Biochemist: The target is a thioredoxin domain-containing protein from Pseudomonadota: MPEIVVSDLSQLETAINESPAVLAYFSGPNCNVCKVVKPKILELLKSQFPQMDLYYVDCDALPQAASQYGVLSIPAVALFFDRKETKRLVRTFSIGELEQAISRPYELLFTD

The starting design is a 63-residue minibinder: NREERRQEVTAAVGRVAMPIYDRLRAALEEAGLSRDEILAILGEYYLEVSRIFDELDAIFDAQ

Computed backbone of the complex, before any changes:
Amino acid sequence: MPEIVVSDLSQLETAINESPAVLAYFSGPNCNVCKVVKPKILELLKSQFPQMDLYYVDCDALPQAASQYGVLSIPAVALFFDRKETKRLVRTFSIGELEQAISRPYELLFTD
Amino acid sequence: NREERRQEVTAAVGRVAMPIYDRLRAALEEAGLSRDEILAILGEYYLEVSRIFDELDAIFDAQ
């Protein structure tokens, strides 16, 4: 599925409370690394984790969302499964690290 | 090398910034501010920390 651009903090809070699996991607329009990383995350989700959506957070527009989740630098990924944050990765992480962080909880949630 | 040094410096700044964030949040909660007031103040803290990281990246990119 495509990315969901978060328009306000309550939308992100609702998604975390109502969706079984959320990837919150904390980014900004002036972050060149963030722009390179985002399509790689989207391809990973499309190819291996299709029941998990990316929630894109522009931290310049929504600094209160960064504050709510204690994000102080970007890019950052926070993973939520069954309403609980299971992992976060900040600034310097690989797609392989992200894949490993998603695999086990995703498998537990979406396979019998 | 230069990229390892960038990563070390940015990690060091993060190690300082996070405890300050935690202490600031706790102090604002103790003062009785509402959630929205606290998040607005901490949002300003995020923006300042973000500017520090932008400046560090610019310094390392200028070489």

Where do they meet?

Structural biologist: The binder's two helices cover the target's Pro63–Tyr69 helix and the loop after it, Gly70–Ile74, also reaching its Glu13, Arg91 and Thr92. All structures and outcomes here are computed, with no binding measured. Each round alters the binder and is compared with the baseline, the best design so far.

Biochemist: Tyr46→Ile: good idea or bad idea for binding?

Structural biologist: Good idea; predicted affinity rises. On helix 2, tyrosine lies against the target's Cys59, Ala66 and Leu72. Isoleucine keeps Leu72 and meets Ser67, while binder Tyr21 and Arg25 gain hydrogen bonds to target Gly70 and Gln68, respectively. The smaller side chain may let helix 1 settle closer. This becomes the baseline.

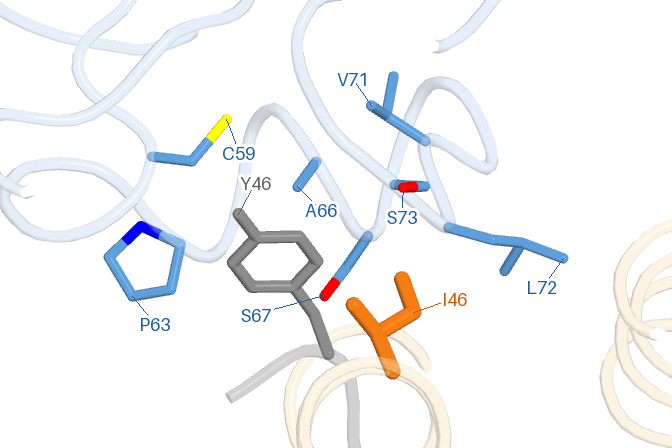
Tyr46→Ile near target Ala66, Ser67 and Leu72, with the old side chain gray, the new orange and target residues blue. In every panel, a dashed line is a polar contact in that particular model; some don't hold up in repeat predictions, and the text doesn't count them.

Biochemist: What would you expect from Arg35→His + Phe53→Asp?

Structural biologist: Expect much weaker binding, with no reliable pose. Arg35 forms a salt bridge with target Glu13, and Phe53 rests on target Ser73. Histidine is shorter and mostly neutral, and aspartate replaces a ring with a charge, so either could be responsible.

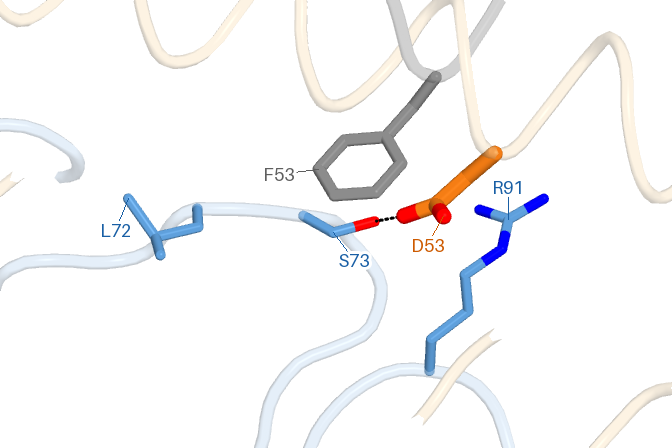
Phe53→Asp near target Leu72, Ser73 and Arg91.

Biochemist: Quick check on Val49→Tyr + Phe53→Gln: gain, loss or wash?

Structural biologist: A large predicted loss, and the placement becomes uncertain. Val49 only grazes target Leu72, but tyrosine may crowd that spot, while glutamine removes the ring against target Ser73.

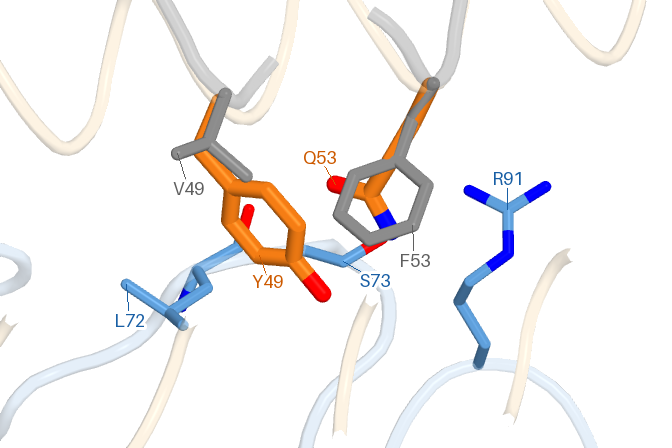
Val49→Tyr + Phe53→Gln, laid onto the baseline's pose, near target Leu72, Ser73 and Arg91.

Biochemist: Is Arg35→Tyr + Leu42→Gln + Gly43→Ala a good idea?

Structural biologist: A bad one; predicted binding drops sharply, leaving no trustworthy pose. Tyrosine cannot keep the salt bridge to target Glu13. The other substitutions sit by target Ser67, which Leu42 brushes and Gly43's backbone hydrogen-bonds. Their effects can't be separated here.

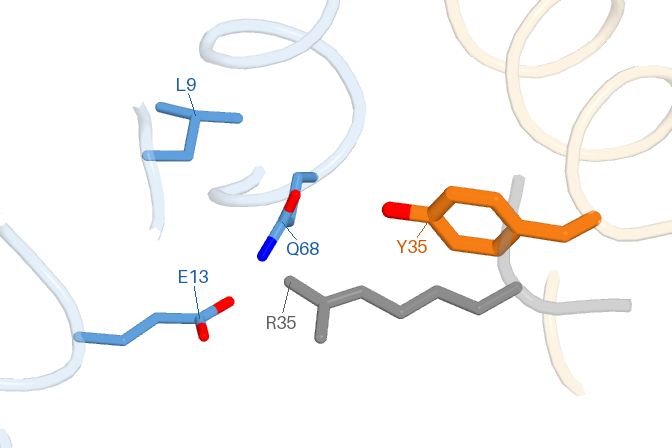
Arg35→Tyr near target Leu9, Glu13 and Gln68.

Biochemist: What should Thr10→Tyr + Arg25→Glu + Leu42→Phe do?

Structural biologist: Expect far weaker binding, without a convincing arrangement. Rings replace Thr10, against target Arg91, and Leu42, beside target Ser67. Glutamate reverses the charge of Arg25, which hydrogen-bonds to target Gln68. Crowding or the charge change could explain it.

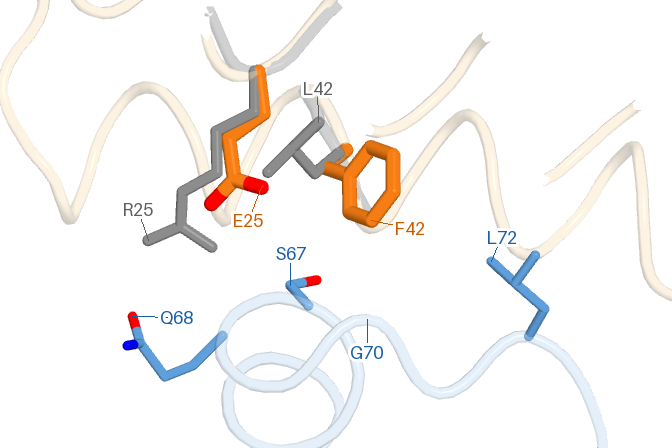
Arg25→Glu + Leu42→Phe, laid onto the baseline's pose, near target Ser67, Gln68, Gly70 and Leu72.

Biochemist: Gly14→Gln + Gly43→Ala + Ser50→Asn: gain, loss or wash?

Structural biologist: A predicted gain. Gly14 has no steady contact, whereas glutamine lightly reaches the target's Leu72, Ser73 and Val90. Ala43 keeps the backbone hydrogen bond to target Ser67, and Asn50 extends serine's light touch on Leu72 to Ser73. Replacing glycines may also steady both helices, though no single substitution can take the credit. All three enter the baseline.

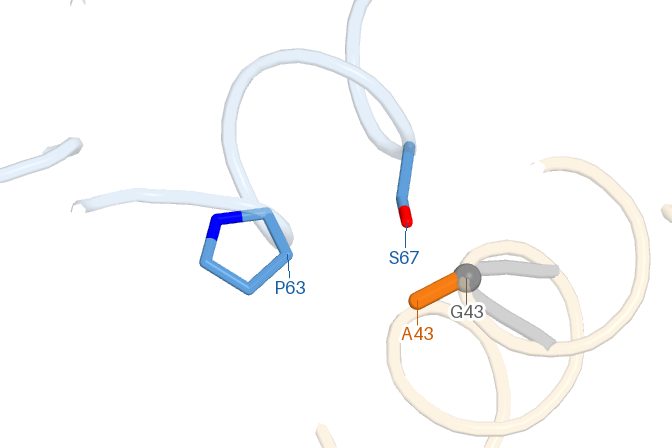
Gly43→Ala near target Pro63 and Ser67.

Biochemist: Good or bad idea: Ile46→Phe + Leu47→Phe?

Structural biologist: Bad; modelled affinity falls steeply. Phe46 keeps isoleucine's contacts with target Ala66 and Leu72, adding Cys59, Val71, Ser73 and Ile74. Phe47 reaches target Pro63, which leucine does not. Yet binder Tyr21 loses its hydrogen bond to target Gly70, so the extra bulk may disturb the fit.

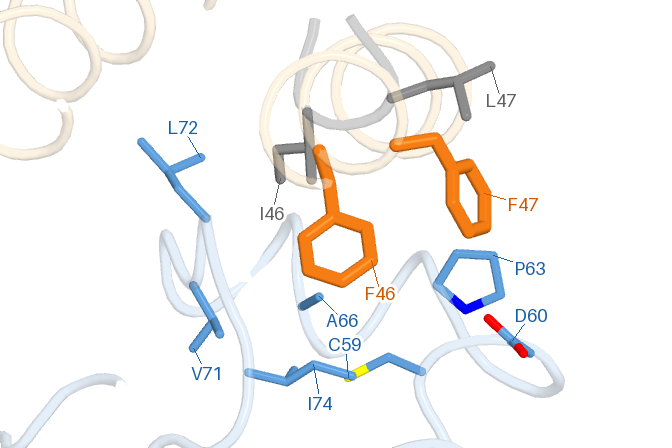
Ile46→Phe + Leu47→Phe near target Cys59, Pro63, Ala66 and Leu72.

Biochemist: What would you expect with Arg2→Ser + Ile46→Phe?

Structural biologist: Much weaker predicted binding, and no dependable pose. Arg2 has no lasting contact with the target, so suspicion falls on the ring replacing Ile46 against target Ala66 and Leu72.

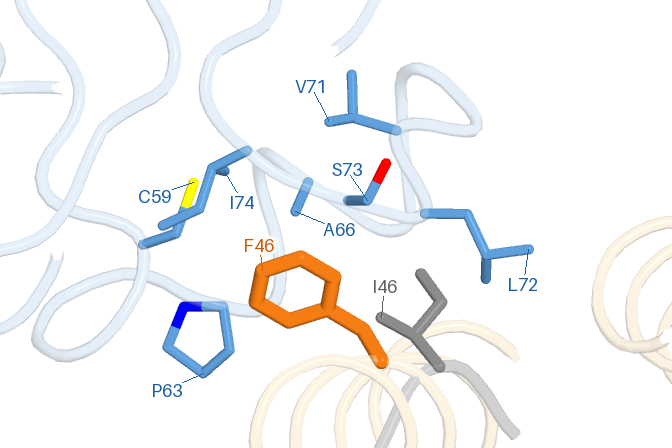
Ile46→Phe near target Ala66, Val71 and Leu72.

Biochemist: Quick check on Tyr45→Glu + Phe53→Ile + Asp57→Val?

Structural biologist: A heavy predicted loss, with the docking unresolved. Tyr45 skims target Leu72, Phe53 covers target Ser73, and Asp57 pairs with target Arg91. Both rings go, and valine cannot form that salt bridge; any of these might matter.

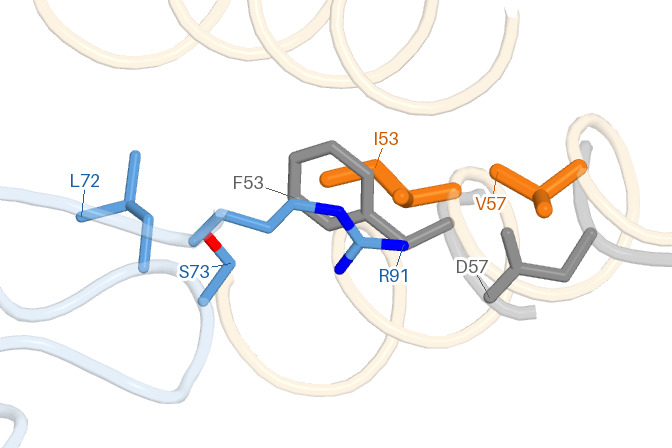
Phe53→Ile + Asp57→Val, laid onto the baseline's pose, near target Leu72, Ser73 and Arg91.

Biochemist: Is Phe53→His alone a good idea?

Structural biologist: No, predicted binding drops. Histidine keeps the packing on target Ser73, adds a hydrogen bond to it and touches target Arg91, while binder Met18 loses contact with target Gly70. The contacts don't clearly explain the decline.

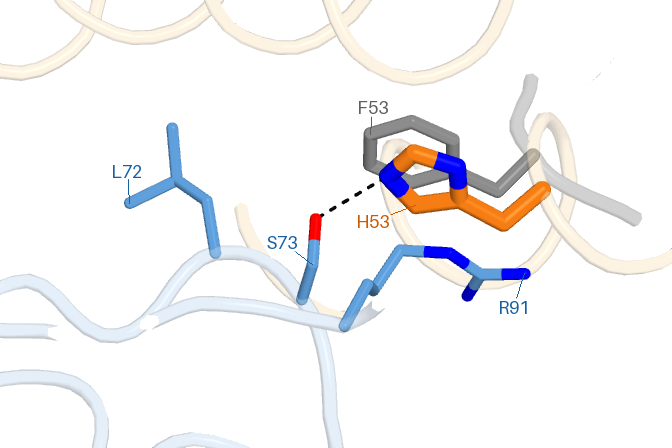
Phe53→His near target Leu72, Ser73 and Arg91.

Biochemist: What do you expect from Ile46→Phe + Phe53→His?

Structural biologist: Expect far weaker binding, with no credible pose. His53 alone costs less, which implicates Phe46. As with the original tyrosine, a ring seems to suit the space by target Ala66 and Leu72 less well than isoleucine.

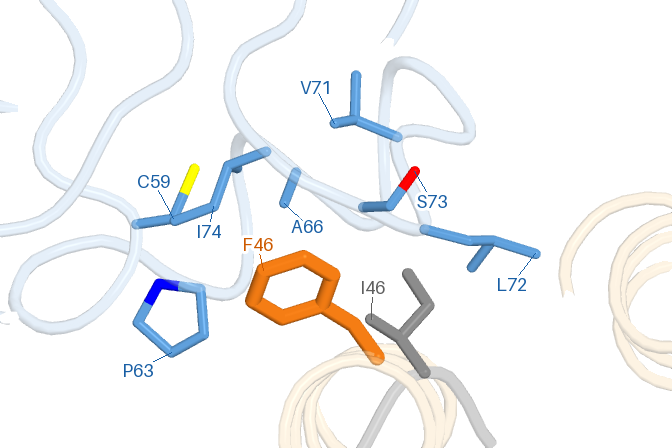
Ile46→Phe near target Cys59, Ala66 and Leu72.

Biochemist: Leu47→Phe + Phe53→His: gain, loss or wash?

Structural biologist: A predicted gain. His53 again hydrogen-bonds to target Ser73 and lies against Arg91. Binder Asn50 now hydrogen-bonds to the backbone of target Ile74, and binder Asp54 forms a salt bridge with Arg91, although helix 1 gives up some packing. Since His53 alone loses ground, Phe47 makes the difference. Like the leucine, it has no steady target contact, so it presumably acts indirectly. Both join the baseline.

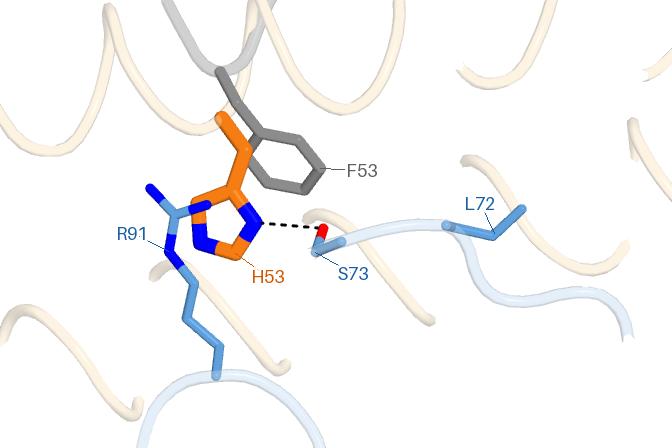
Phe53→His near target Leu72, Ser73 and Arg91.

Biochemist: Arg6→Glu + Val49→Asn: good idea or bad?

Structural biologist: Bad; computed binding falls a long way, and the pose is unreliable. Arg6 and Val49 merely brush the target's Thr92 and Leu72, respectively. Asparagine may suit that hydrophobic neighbor poorly, but the charge reversal could also contribute.

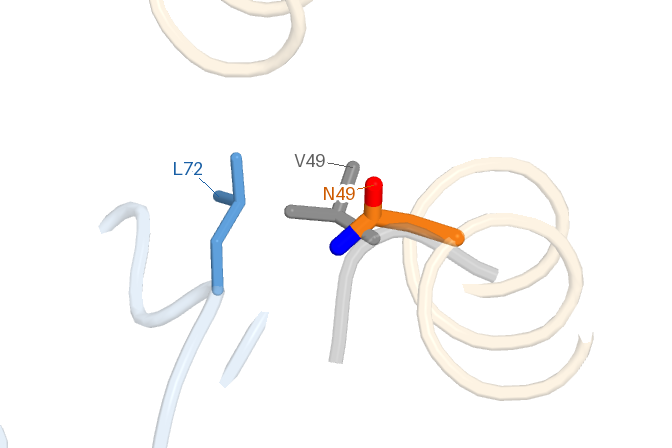
Val49→Asn near target Leu72.

Biochemist: What would Leu42→Val do?

Structural biologist: Expect roughly unchanged binding. Valine rests on target Ser67 as leucine does, so a smaller aliphatic residue apparently suffices. Binder Arg25 gains a hydrogen bond to Ser67's backbone, while binder His53 loses its packing on target Ser73. The baseline keeps leucine.

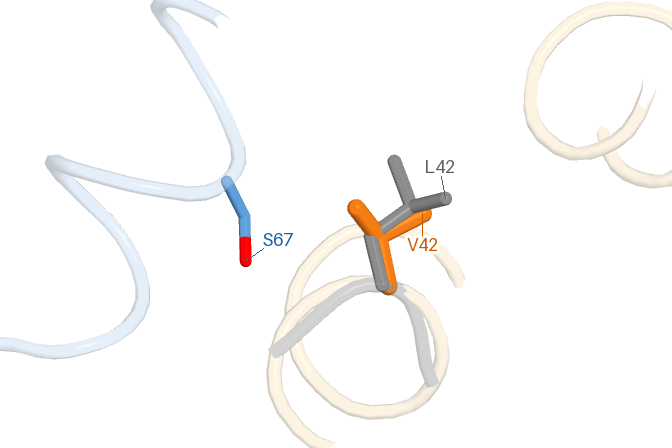
Leu42→Val near target Ser67.

Biochemist: Gain, loss or wash for Arg25→Lys + Leu42→Met?

Structural biologist: A predicted wash, so the baseline stands. Lysine loses arginine's hydrogen bonds to target Gln68, and methionine touches target Ser67 more lightly than leucine. Binder Arg35 picks up a hydrogen bond to Gln68, perhaps compensating.

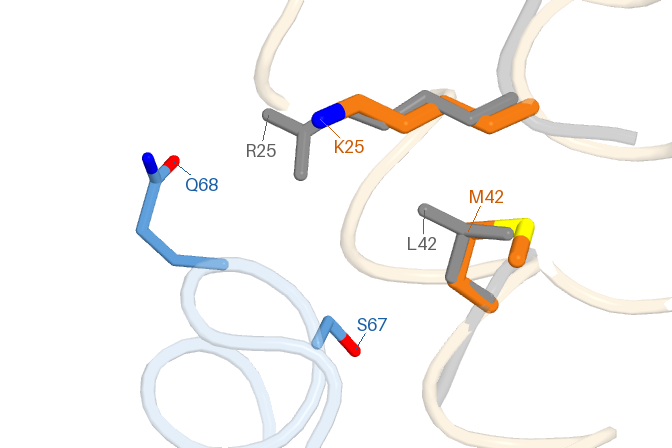
Arg25→Lys + Leu42→Met near target Ser67 and Gln68.

Biochemist: Is Val16→Phe + Glu48→Ala a good idea?

Structural biologist: No, predicted affinity drops greatly. Neither position steadily touches the target, before or after. Yet binder Asn50 loses its hydrogen bond to target Ile74, and binder His53 lets go of target Ser73. A shift in the binder's own helices is a possible cause.

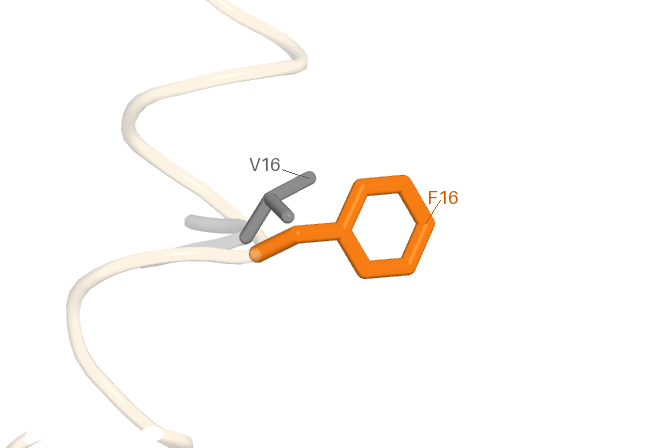
Val16→Phe, with no target residue close enough to be drawn.

Biochemist: Which design comes out best overall?

Structural biologist: The one carrying Gly14→Gln + Gly43→Ala + Tyr46→Ile + Leu47→Phe + Ser50→Asn + Phe53→His. It has a confidently modelled interface and is predicted to bind far better than the start: NREERRQEVTAAVQRVAMPIYDRLRAALEEAGLSRDEILAILAEYIFEVNRIHDELDAIFDAQ

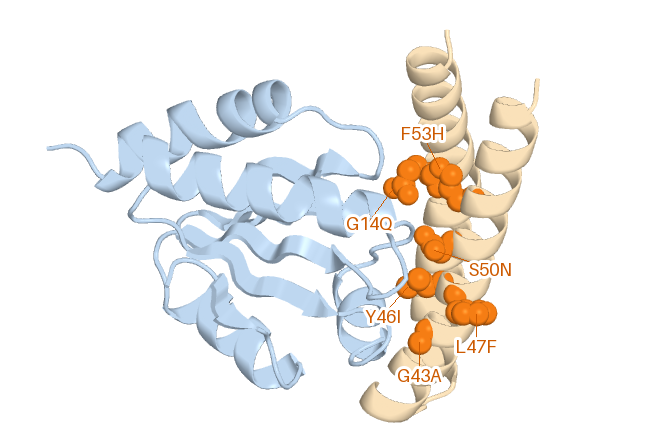
The final complex, with the target pale blue, the binder pale orange and side chains that differ from the start as orange spheres.

Biochemist: So what does this target want from a binder?

Structural biologist: The predictions favor a compact hydrophobic center with polar contacts around it. The binder's Met18, Tyr21 and Ile46 cover target Leu72, with isoleucine preferred to a ring at 46. Around target Ser67, they favor a small residue at binder position 43 and an aliphatic one at 42, where leucine, valine and methionine all appear workable.

At the edges, the best design hydrogen-bonds Tyr21 to the target's Ser67 and Gly70 backbone, Asn50 to target Ile74, and His53 to target Ser73, though histidine pays off only alongside Phe47. Its Arg35 pairs with target Glu13, and its Asp54 and Asp57 with target Arg91.

The predictions argue against Phe46 and, less certainly because those substitutions come in groups, against removing the salt bridges, putting a bulky or polar residue at 49, or giving up a ring at 53. They also favor caution away from the interface, where substitutions can still shift the fit.